The surface covered by this antibody Fv is a mixed patch on a bacterial nucleotidyltransferase: aromatic and aliphatic side chains lie exposed on helices, with acidic and basic groups and open loop backbone around them. The structures and the outcomes described here are all computational predictions; none of them has been measured in an experiment.

Target, nucleotidyltransferase: MTDTIRNKKQIIELLKQNDQKIKSFGVSKIGLFGSFVKNIQNKNSDIDLIVEFEEGEKSYSKFINLAFFLEELLGRKVDLLTDKSLSPHLGHYILNETEYVPL
Starting design, heavy chain then light chain: VH: EVQLVQSGRGLVRPGGSLRLSCAASGFTFSEYFMSWVRQGPGMGLEWVSTIYVDGSRTYYVDSVKGRFTISRDNSKDTLFLHMTSLRAEDTAVYYCAKPDYPDFGIHPLASWGQGTLVTVSS VL: DIVMTQSPSTLSASVGDRVTITCRASQSIIFLLAWYQQKPGKAPKLLMYKASTLHTGVPSRFSGSGSGTEFTLTISSLQTDDFATYYCQKLHRSYATFGPGTKVEIK

Backbone model:
Amino acid sequence: MTDTIRNKKQIIELLKQNDQKIKSFGVSKIGLFGSFVKNIQNKNSDIDLIVEFEEGEKSYSKFINLAFFLEELLGRKVDLLTDKSLSPHLGHYILNETEYVPL
Amino acid sequence: EVQLVQSGRGLVRPGGSLRLSCAASGFTFSEYFMSWVRQGPGMGLEWVSTIYVDGSRTYYVDSVKGRFTISRDNSKDTLFLHMTSLRAEDTAVYYCAKPDYPDFGIHPLASWGQGTLVTVSS
Amino acid sequence: DIVMTQSPSTLSASVGDRVTITCRASQSIIFLLAWYQQKPGKAPKLLMYKASTLHTGVPSRFSGSGSGTEFTLTISSLQTDDFATYYCQKLHRSYATFGPGTKVEIK
Repeated sequence: MTDTIRNKKQIIELLKQNDQKIKSFGVSKIGLFGSFVKNIQNKNSDIDLIVEFEEGEKSYSKFINLAFFLEELLGRKVDLLTDKSLSPHLGHYILNETEYVPL
Repeated sequence: EVQLVQSGRGLVRPGGSLRLSCAASGFTFSEYFMSWVRQGPGMGLEWVSTIYVDGSRTYYVDSVKGRFTISRDNSKDTLFLHMTSLRAEDTAVYYCAKPDYPDFGIHPLASWGQGTLVTVSS
Repeated sequence: DIVMTQSPSTLSASVGDRVTITCRASQSIIFLLAWYQQKPGKAPKLLMYKASTLHTGVPSRFSGSGSGTEFTLTISSLQTDDFATYYCQKLHRSYATFGPGTKVEIK
């Protein structure tokens, strides 16, 4: 696995190209936040992603297998969160900076 | 209540092998990632390895890759660490650890075994 | 790879003191941080996760703050039970990265 991802445009394009596979995990929304959205990433930065699941589709198995898929797709470690796992203090800021990919 | 009961201490020569075990009870073992974390004499904590719930994926710290194998037997609620080609720097107390899942993506190591001392010396 | 550091490495304090321990990450980890307490000869105990959320049963004199690359653990009024070594840890589903630890000793 090679690390070729350097910016948010590359991430967004890969996610868009794989939108049907991402939806197959029960995902209704996927967004990018953190260092890549703020253009302050470096060669060692993890990719920070947030997902929402379709009503009734959320399961731990789907979440974990989605995380594995995204790491393989993006060639970097991924910090995958759900909207419900956000810190009360940071949740507002994270959601405001999030760039969602149309699925 | 969650319990993780580990195998007894090991003494082995450099180049030797040892298998650690960790017997789990008080939770549905097959639903949880399990990890090994070690601590050398007078040292801090070092994550060693993690195994996925079905054993299909395993992860290792670089210093043990190719020498250590994490495995699990979900029918016996038991976690294992098979160590080979042991070196003096592998001397440590080895802990097995179970995460909680308070939120998806948030997996703190909430429950720990009592530790197993492994001594690698000539 | 993410490197976690802690300061100070050792801290001397008296019962009743306010104690603050710092953890730094080599890159932003957002709020994906846990704190552990360890006494000699014992396994670590989870104190908190998500930087500031107390694990069940942890006394309220413990608090955490920070995000991004810098985090603190505060003990508002040190008790005899709190003399221990404290570790921060970057949270991830597959691996863990611990800080080197901060030892809190009796003055």

Residues are numbered sequentially along each chain. In the starting model, heavy Phe33, Tyr52 and Phe104 pack on the target's greasy helical residues, among them Tyr60, Phe63, Ile64 and Phe68, while heavy Arg57 forms a salt bridge with target Glu72. On the other side, light Ile30 and Phe31 cover Phe33, Leu81, Leu90 and Ile94 of the target. Light Lys90 pairs with target Asp46 and Asp79, and light Lys50 hydrogen-bonds to the backbone of target Ser85. Each design below is compared with the baseline, the best design so far.

The first design is heavy G105L + light H92Y, with one replacement in each third CDR loop. It is far less likely to bind, by the model, and the baseline stays. Heavy Gly105 only grazes target Phe63, Leu80 and Leu81, whereas light His92 hydrogen-bonds to the backbone of Val78. Neither new side chain is placed with confidence. Leucine's added bulk may be hard to fit, but the pair cannot be separated.

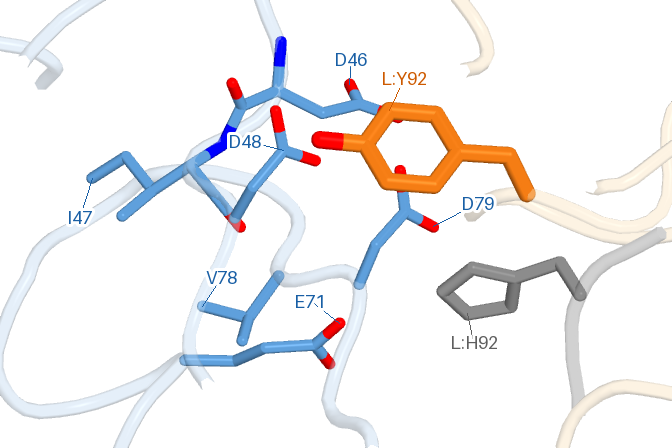
Close-up of light H92Y laid onto the earlier design's pose, with the old side chain gray, the new one orange, and target residues including Asp46, Glu71, Val78 and Asp79 blue. These views use one predicted model apiece and draw its polar contacts as dashes; the text goes by what most predictions agree on, which may be fewer bonds.

Heavy Y101H + light R93F again changes both third CDR loops. Predicted affinity rises, and both replacements enter the baseline. Light Arg93 had a salt bridge with target Glu71, a hydrogen bond to the Val78 backbone and packing on Ala67; light Phe93 gives up the polar contacts and packs on Ile64, Ala67, Phe68 and Glu71. Heavy residue 101 packs on Tyr60 before and after. The aromatic ring probably suits the greasy helix better, though the pair was modelled only together.

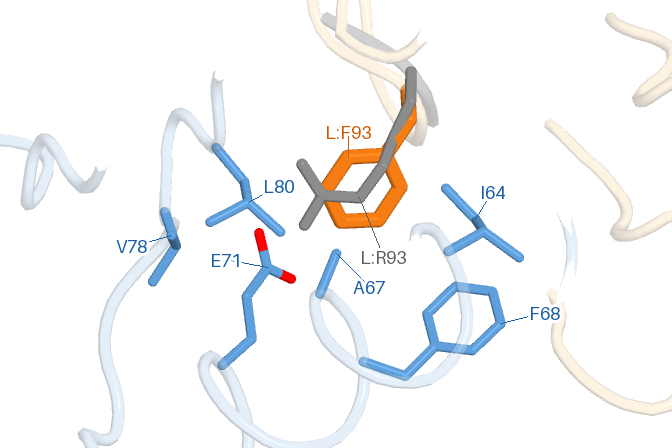
Close-up of light R93F beside target Ile64, Ala67, Phe68 and Glu71.

Light I30L is a single replacement in the first light-chain CDR. The design scores far below the baseline, which is kept. Isoleucine packs on target Phe33, Asp48 and Ile94; leucine keeps the first two and loses Ile94. Both side chains are greasy and similar in size, so the difference in shape is the likelier cause.

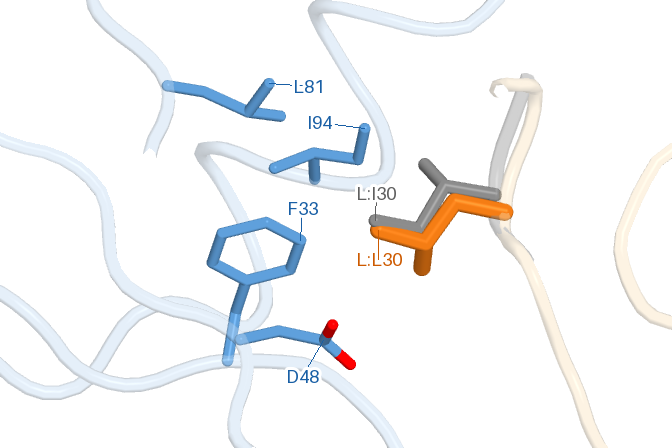
Close-up of light I30L near target Phe33, Asp48, Leu81 and Ile94.

Heavy F33R + heavy F104M + light F93K replaces three aromatic residues, in the first and third heavy CDRs and the third light CDR. Predicted affinity falls by a large margin, and none is carried forward. The phenylalanines pack around target Tyr60, Phe63, Ile64 and Phe68; the model gives no trustworthy placement for any of their successors. Two new positive charges against a largely greasy patch are a plausible cause, but the three effects remain tangled.

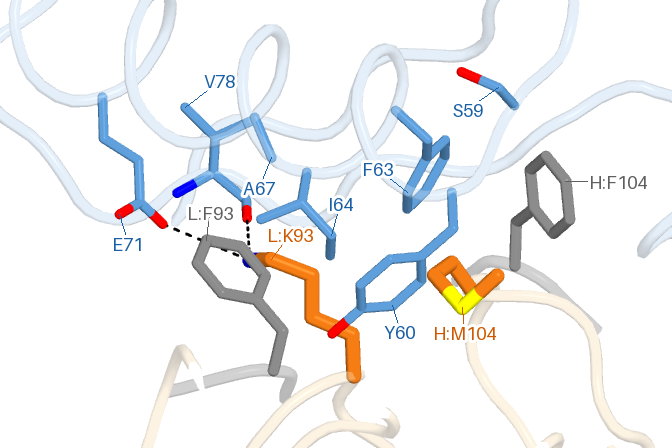
Close-up of heavy F104M and light F93K near target Tyr60, Phe63, Ile64 and Glu71.

Heavy Y32H + light L91M + light A96G touches the first heavy CDR and the third light CDR. This design is more likely to bind, by the model, and becomes the baseline. Heavy 32 and light 96 have no lasting target contact in either version, and light 91 merely grazes Asp79. Elsewhere, heavy Phe33 gains packing on Tyr60, light Gln27 gains packing on Asn44, and light Ser94 hydrogen-bonds to Lys77. The replaced residues' own contacts do not explain the gain, nor show which one matters.

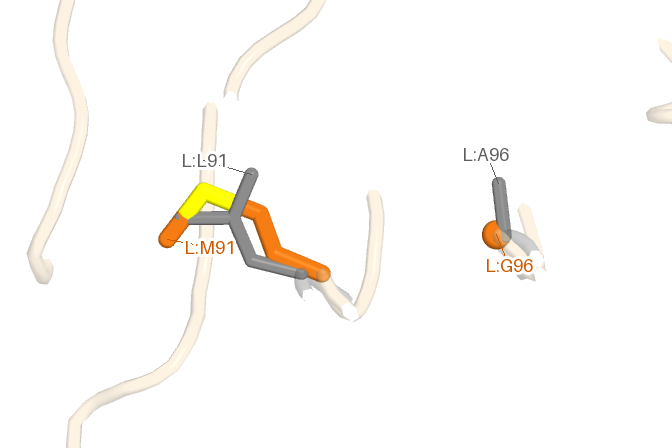
Close-up of light L91M and light A96G, with no target residue near enough to be drawn.

Next comes heavy R57L + light F31W, in the second heavy CDR and first light CDR. The design scores far below the baseline, which stands. Leucine still packs on target Phe68 but has no salt bridge with Glu72. Light Trp31 keeps Leu86, Ser87, Leu90 and Ile94, loses Leu81, and hydrogen-bonds to the Ser85 backbone, a contact that light Lys50 loses. The larger tryptophan may disturb its neighbors, although the pairing prevents a firm assignment.

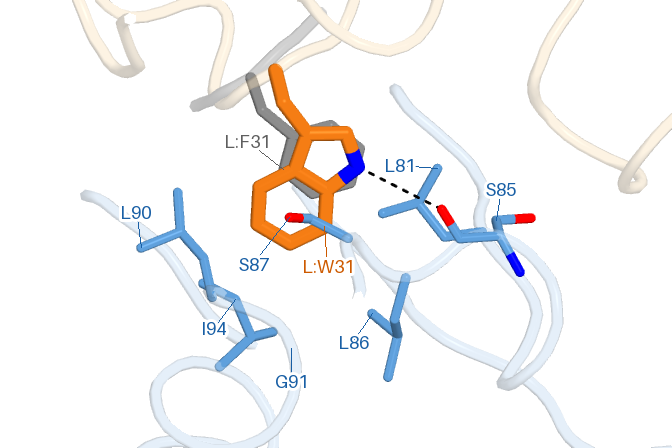
Close-up of light F31W among target Leu81, Ser85, Leu86, Leu90 and Ile94.

With heavy R57E + light I30T, predicted affinity drops sharply, and the baseline is unchanged. Heavy Arg57 offers a positive charge to target Glu72, and light Ile30 packs on Phe33 and Asp48. Neither replacement is confidently placed. Glutamate would set like charges against each other at Glu72, a reasonable suspect, but the part played by threonine cannot be separated from it.

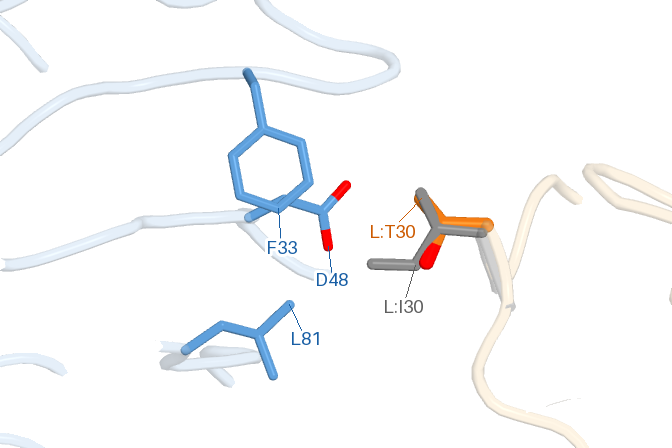
Close-up of light I30T laid onto the earlier design's pose, near target Phe33, Asp48 and Leu81.

Heavy D103Q + light M91D, both in third CDR loops, leaves the prediction about level, so the baseline is retained. Heavy Asp103 packs on target Ser85, and glutamine adds Lys84. Light 91 remains at the fringe of Asp79 whether it is methionine or aspartate, while light Ile30 loses its packing on Asp48. The small changes in contact seem to matter little to the model.

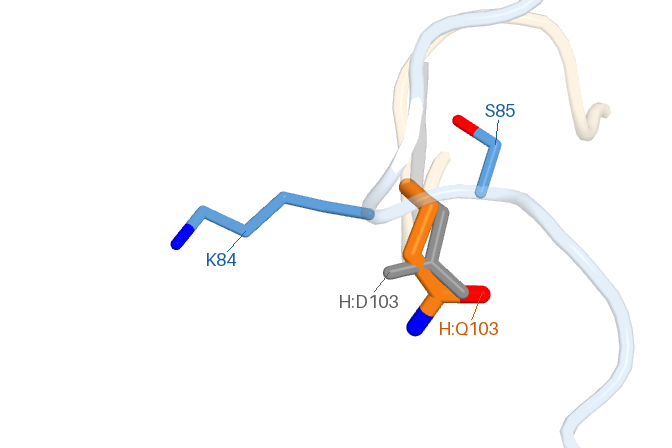
Close-up of heavy D103Q beside target Lys84 and Ser85.

Light I30L + light K50R returns to position 30 and adds a replacement in the second light CDR. It is far less likely to bind, by the model, and is set aside. Leucine keeps the packing on target Phe33 and Asp48, but arginine loses lysine's hydrogen bond to the Ser85 backbone and only skims the loop from Lys84 to Ser87. Because I30L alone did badly on an earlier baseline, it may account for much of the fall; the share due to K50R is unknown.

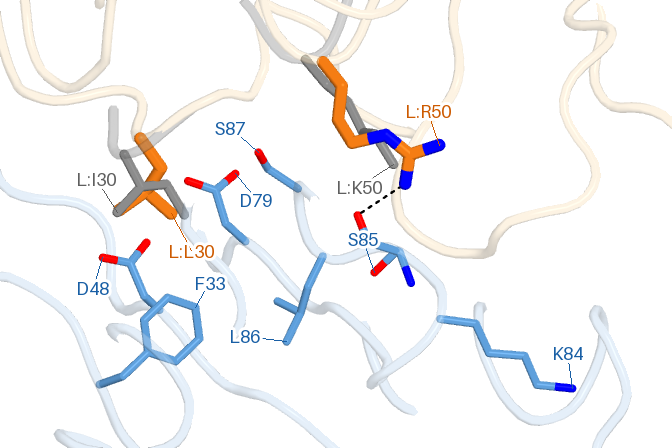
Close-up of light I30L and light K50R, with target Phe33, Asp48, Lys84, Ser85 and Leu86 among the residues drawn.

Light L32F + light K50N also scores far below the baseline, which remains in place. Light Leu32 packs on target Asp79 and light Lys50 hydrogen-bonds to the Ser85 backbone; the model settles on no reliable position for either newcomer. Asparagine is shorter than lysine and may not reach, but the design cannot tell its effect from that of the bulkier phenylalanine.

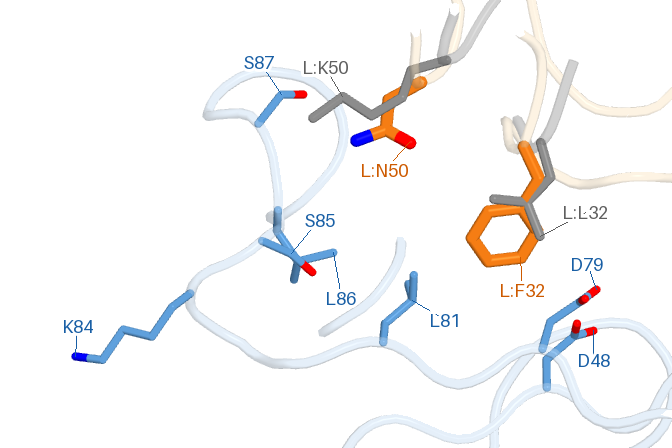
Close-up of light L32F and light K50N near target Asp48, Asp79, Leu81, Lys84 and Ser85.

Heavy F33Y + light F93P alters two residues that pack on the helical patch. Predicted affinity falls steeply, so neither is kept. Heavy Phe33 packs on target Tyr60, Ile64 and Phe68, but tyrosine retains only a glancing touch on Tyr60. Light Pro93 keeps Ile64 and Phe68 and loses Ala67 and Glu71. The lost packing on both chains probably hurts, in proportions the pair cannot show.

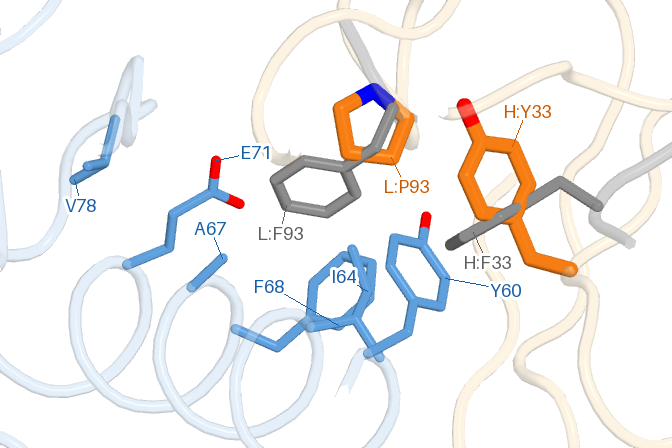
Close-up of heavy F33Y and light F93P around target Tyr60, Ile64, Ala67, Phe68 and Glu71.

Heavy F33Y + heavy F104Y is less likely to bind, by the model, a plain drop rather than an extreme one. The baseline holds. Tyr104 keeps all of phenylalanine's packing and adds a hydrogen bond to the Tyr60 backbone, yet Tyr33 again loses most of its contact, and light Lys50 loses its bond to Ser85. The weakened contact at 33 is the likelier reason, though it is not isolated.

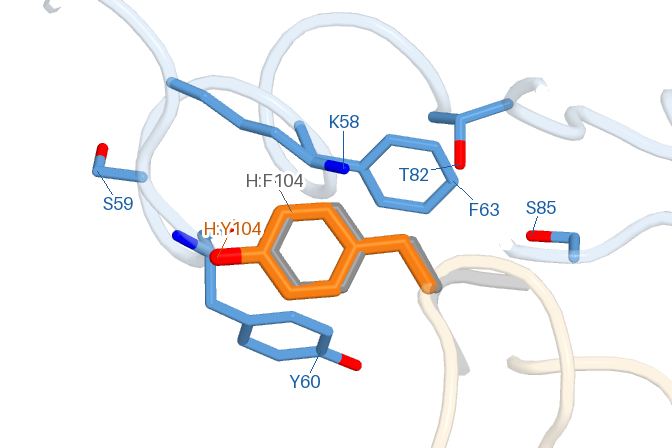
Close-up of heavy F104Y with target Lys58, Ser59, Tyr60, Phe63, Thr82 and Ser85.

Heavy P99Q stands alone, in the third heavy CDR. Predicted affinity rises, and glutamine joins the baseline. Proline makes no lasting target contact; glutamine just brushes Tyr60. So slight a touch hardly explains the improvement, but here the credit belongs to one replacement.

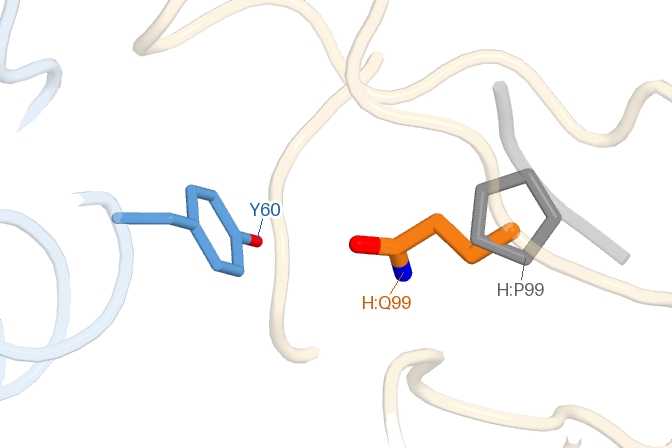
Close-up of heavy P99Q beside target Tyr60.

Light M91F, in the third light CDR, scores about level with the baseline and is not adopted. Both side chains only graze target Asp79, so even a large aromatic ring seems to change little at this edge.

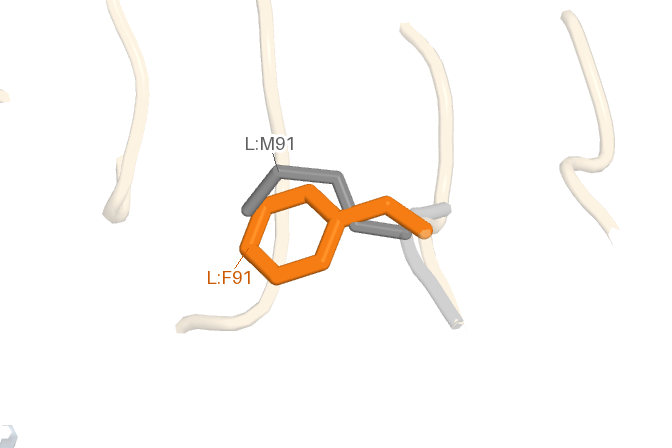
Close-up of light M91F, with no target residue near enough to be drawn.

Heavy R57I tests the second heavy CDR by itself. The model sees almost no difference, and arginine stays in the baseline. Isoleucine keeps the packing on target Phe68 but loses the salt bridge with Glu72, and heavy Tyr52 loses a hydrogen bond to Asn65. The greasy contact apparently makes up for the lost charge pair.

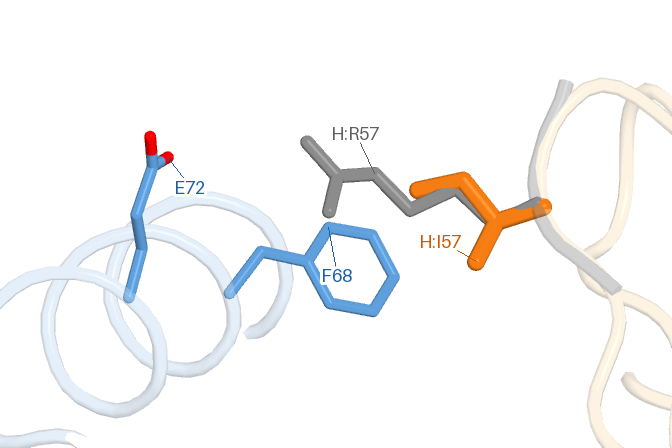
Close-up of heavy R57I near target Phe68 and Glu72.

Heavy H101L + light Q27H yields nearly the same prediction, and the baseline does not move. Leucine packs on target Tyr60 as histidine does. Light His27 keeps glutamine's hydrogen bond to the Asn44 backbone and adds packing on Ser45, while heavy Tyr52 loses its bond to Asn65. Retaining the main contacts probably explains the steadiness.

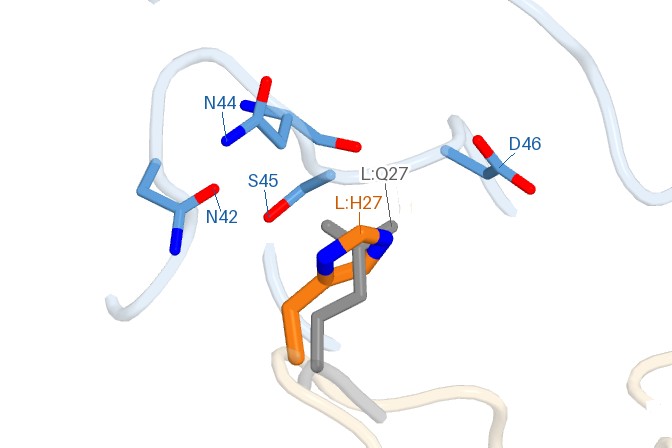
Close-up of light Q27H near target Asn42, Asn44, Ser45 and Asp46.

Heavy F33Y + heavy F104W + heavy G105A scores below the baseline, which is kept. Tyr33 holds target Tyr60 and Ile64 but loses Phe68; Trp104 loses Thr82 and the backbone hydrogen bond to Ser85; Ala105 packs on Leu81. Tryptophan may be too bulky here, but three replacements share the result.

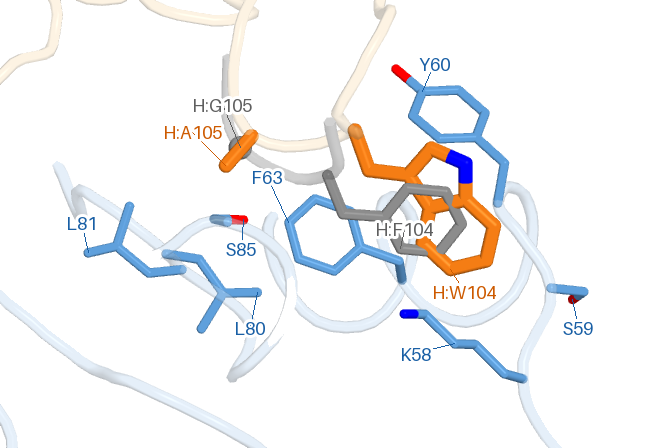
Close-up of heavy F104W and heavy G105A near target Tyr60, Phe63, Leu80, Leu81 and Ser85.

Light Y95E, in the third light CDR, leaves the prediction essentially flat, and tyrosine remains. Tyrosine packs on target Lys77 and hydrogen-bonds to Asp46. Glutamate gives up the Asp46 bond and forms a salt bridge with Lys77, a natural match of opposite charges that may offset the loss.

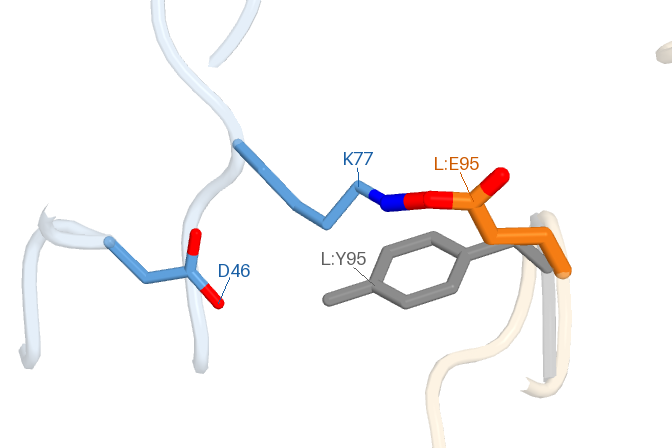
Close-up of light Y95E between target Asp46 and Lys77.

The best design is therefore the baseline carrying heavy Y32H, Y101H and P99Q with light R93F, L91M and A96G. The model places it far above the starting design.

Final design, heavy chain then light chain: VH: EVQLVQSGRGLVRPGGSLRLSCAASGFTFSEHFMSWVRQGPGMGLEWVSTIYVDGSRTYYVDSVKGRFTISRDNSKDTLFLHMTSLRAEDTAVYYCAKQDHPDFGIHPLASWGQGTLVTVSS VL: DIVMTQSPSTLSASVGDRVTITCRASQSIIFLLAWYQQKPGKAPKLLMYKASTLHTGVPSRFSGSGSGTEFTLTISSLQTDDFATYYCQKMHFSYGTFGPGTKVEIK

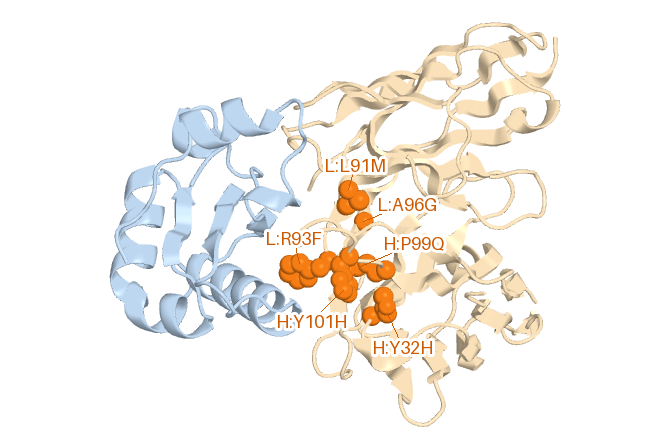
The whole final complex, with the target pale blue, the binder pale orange, and side chains that differ from the start shown as orange spheres.

What the predictions favor is a greasy, aromatic center with well-chosen polar contacts around it. Heavy Phe33 and Phe104 and light Phe93 cover the patch around target Tyr60, Phe63, Ile64 and Phe68. Every design that replaces heavy Phe33 or Phe104 falls, tyrosine included, although always in company. At light 93, phenylalanine is favored over arginine within a pair, and lysine and proline appear only in losing combinations.

Light Ile30 is the clearest position to leave alone, since leucine by itself costs a great deal. Light Phe31, Leu32 and Lys50 are best kept too, with less certainty, because their replacements were never modelled singly. Heavy Gly105 and light His92 call for the same caution.

Other positions look more forgiving. Heavy 57 accepts arginine or isoleucine, both of which pack on target Phe68, but glutamate facing Glu72 is best avoided. Light 95 takes tyrosine or glutamate beside Lys77, and light 91, at the rim, tolerates several kinds of side chain. Heavy 101 seems to need only something that packs on Tyr60, though it was always changed alongside another residue. Heavy Gln99 is favored on its own evidence, even though its contacts do not show why.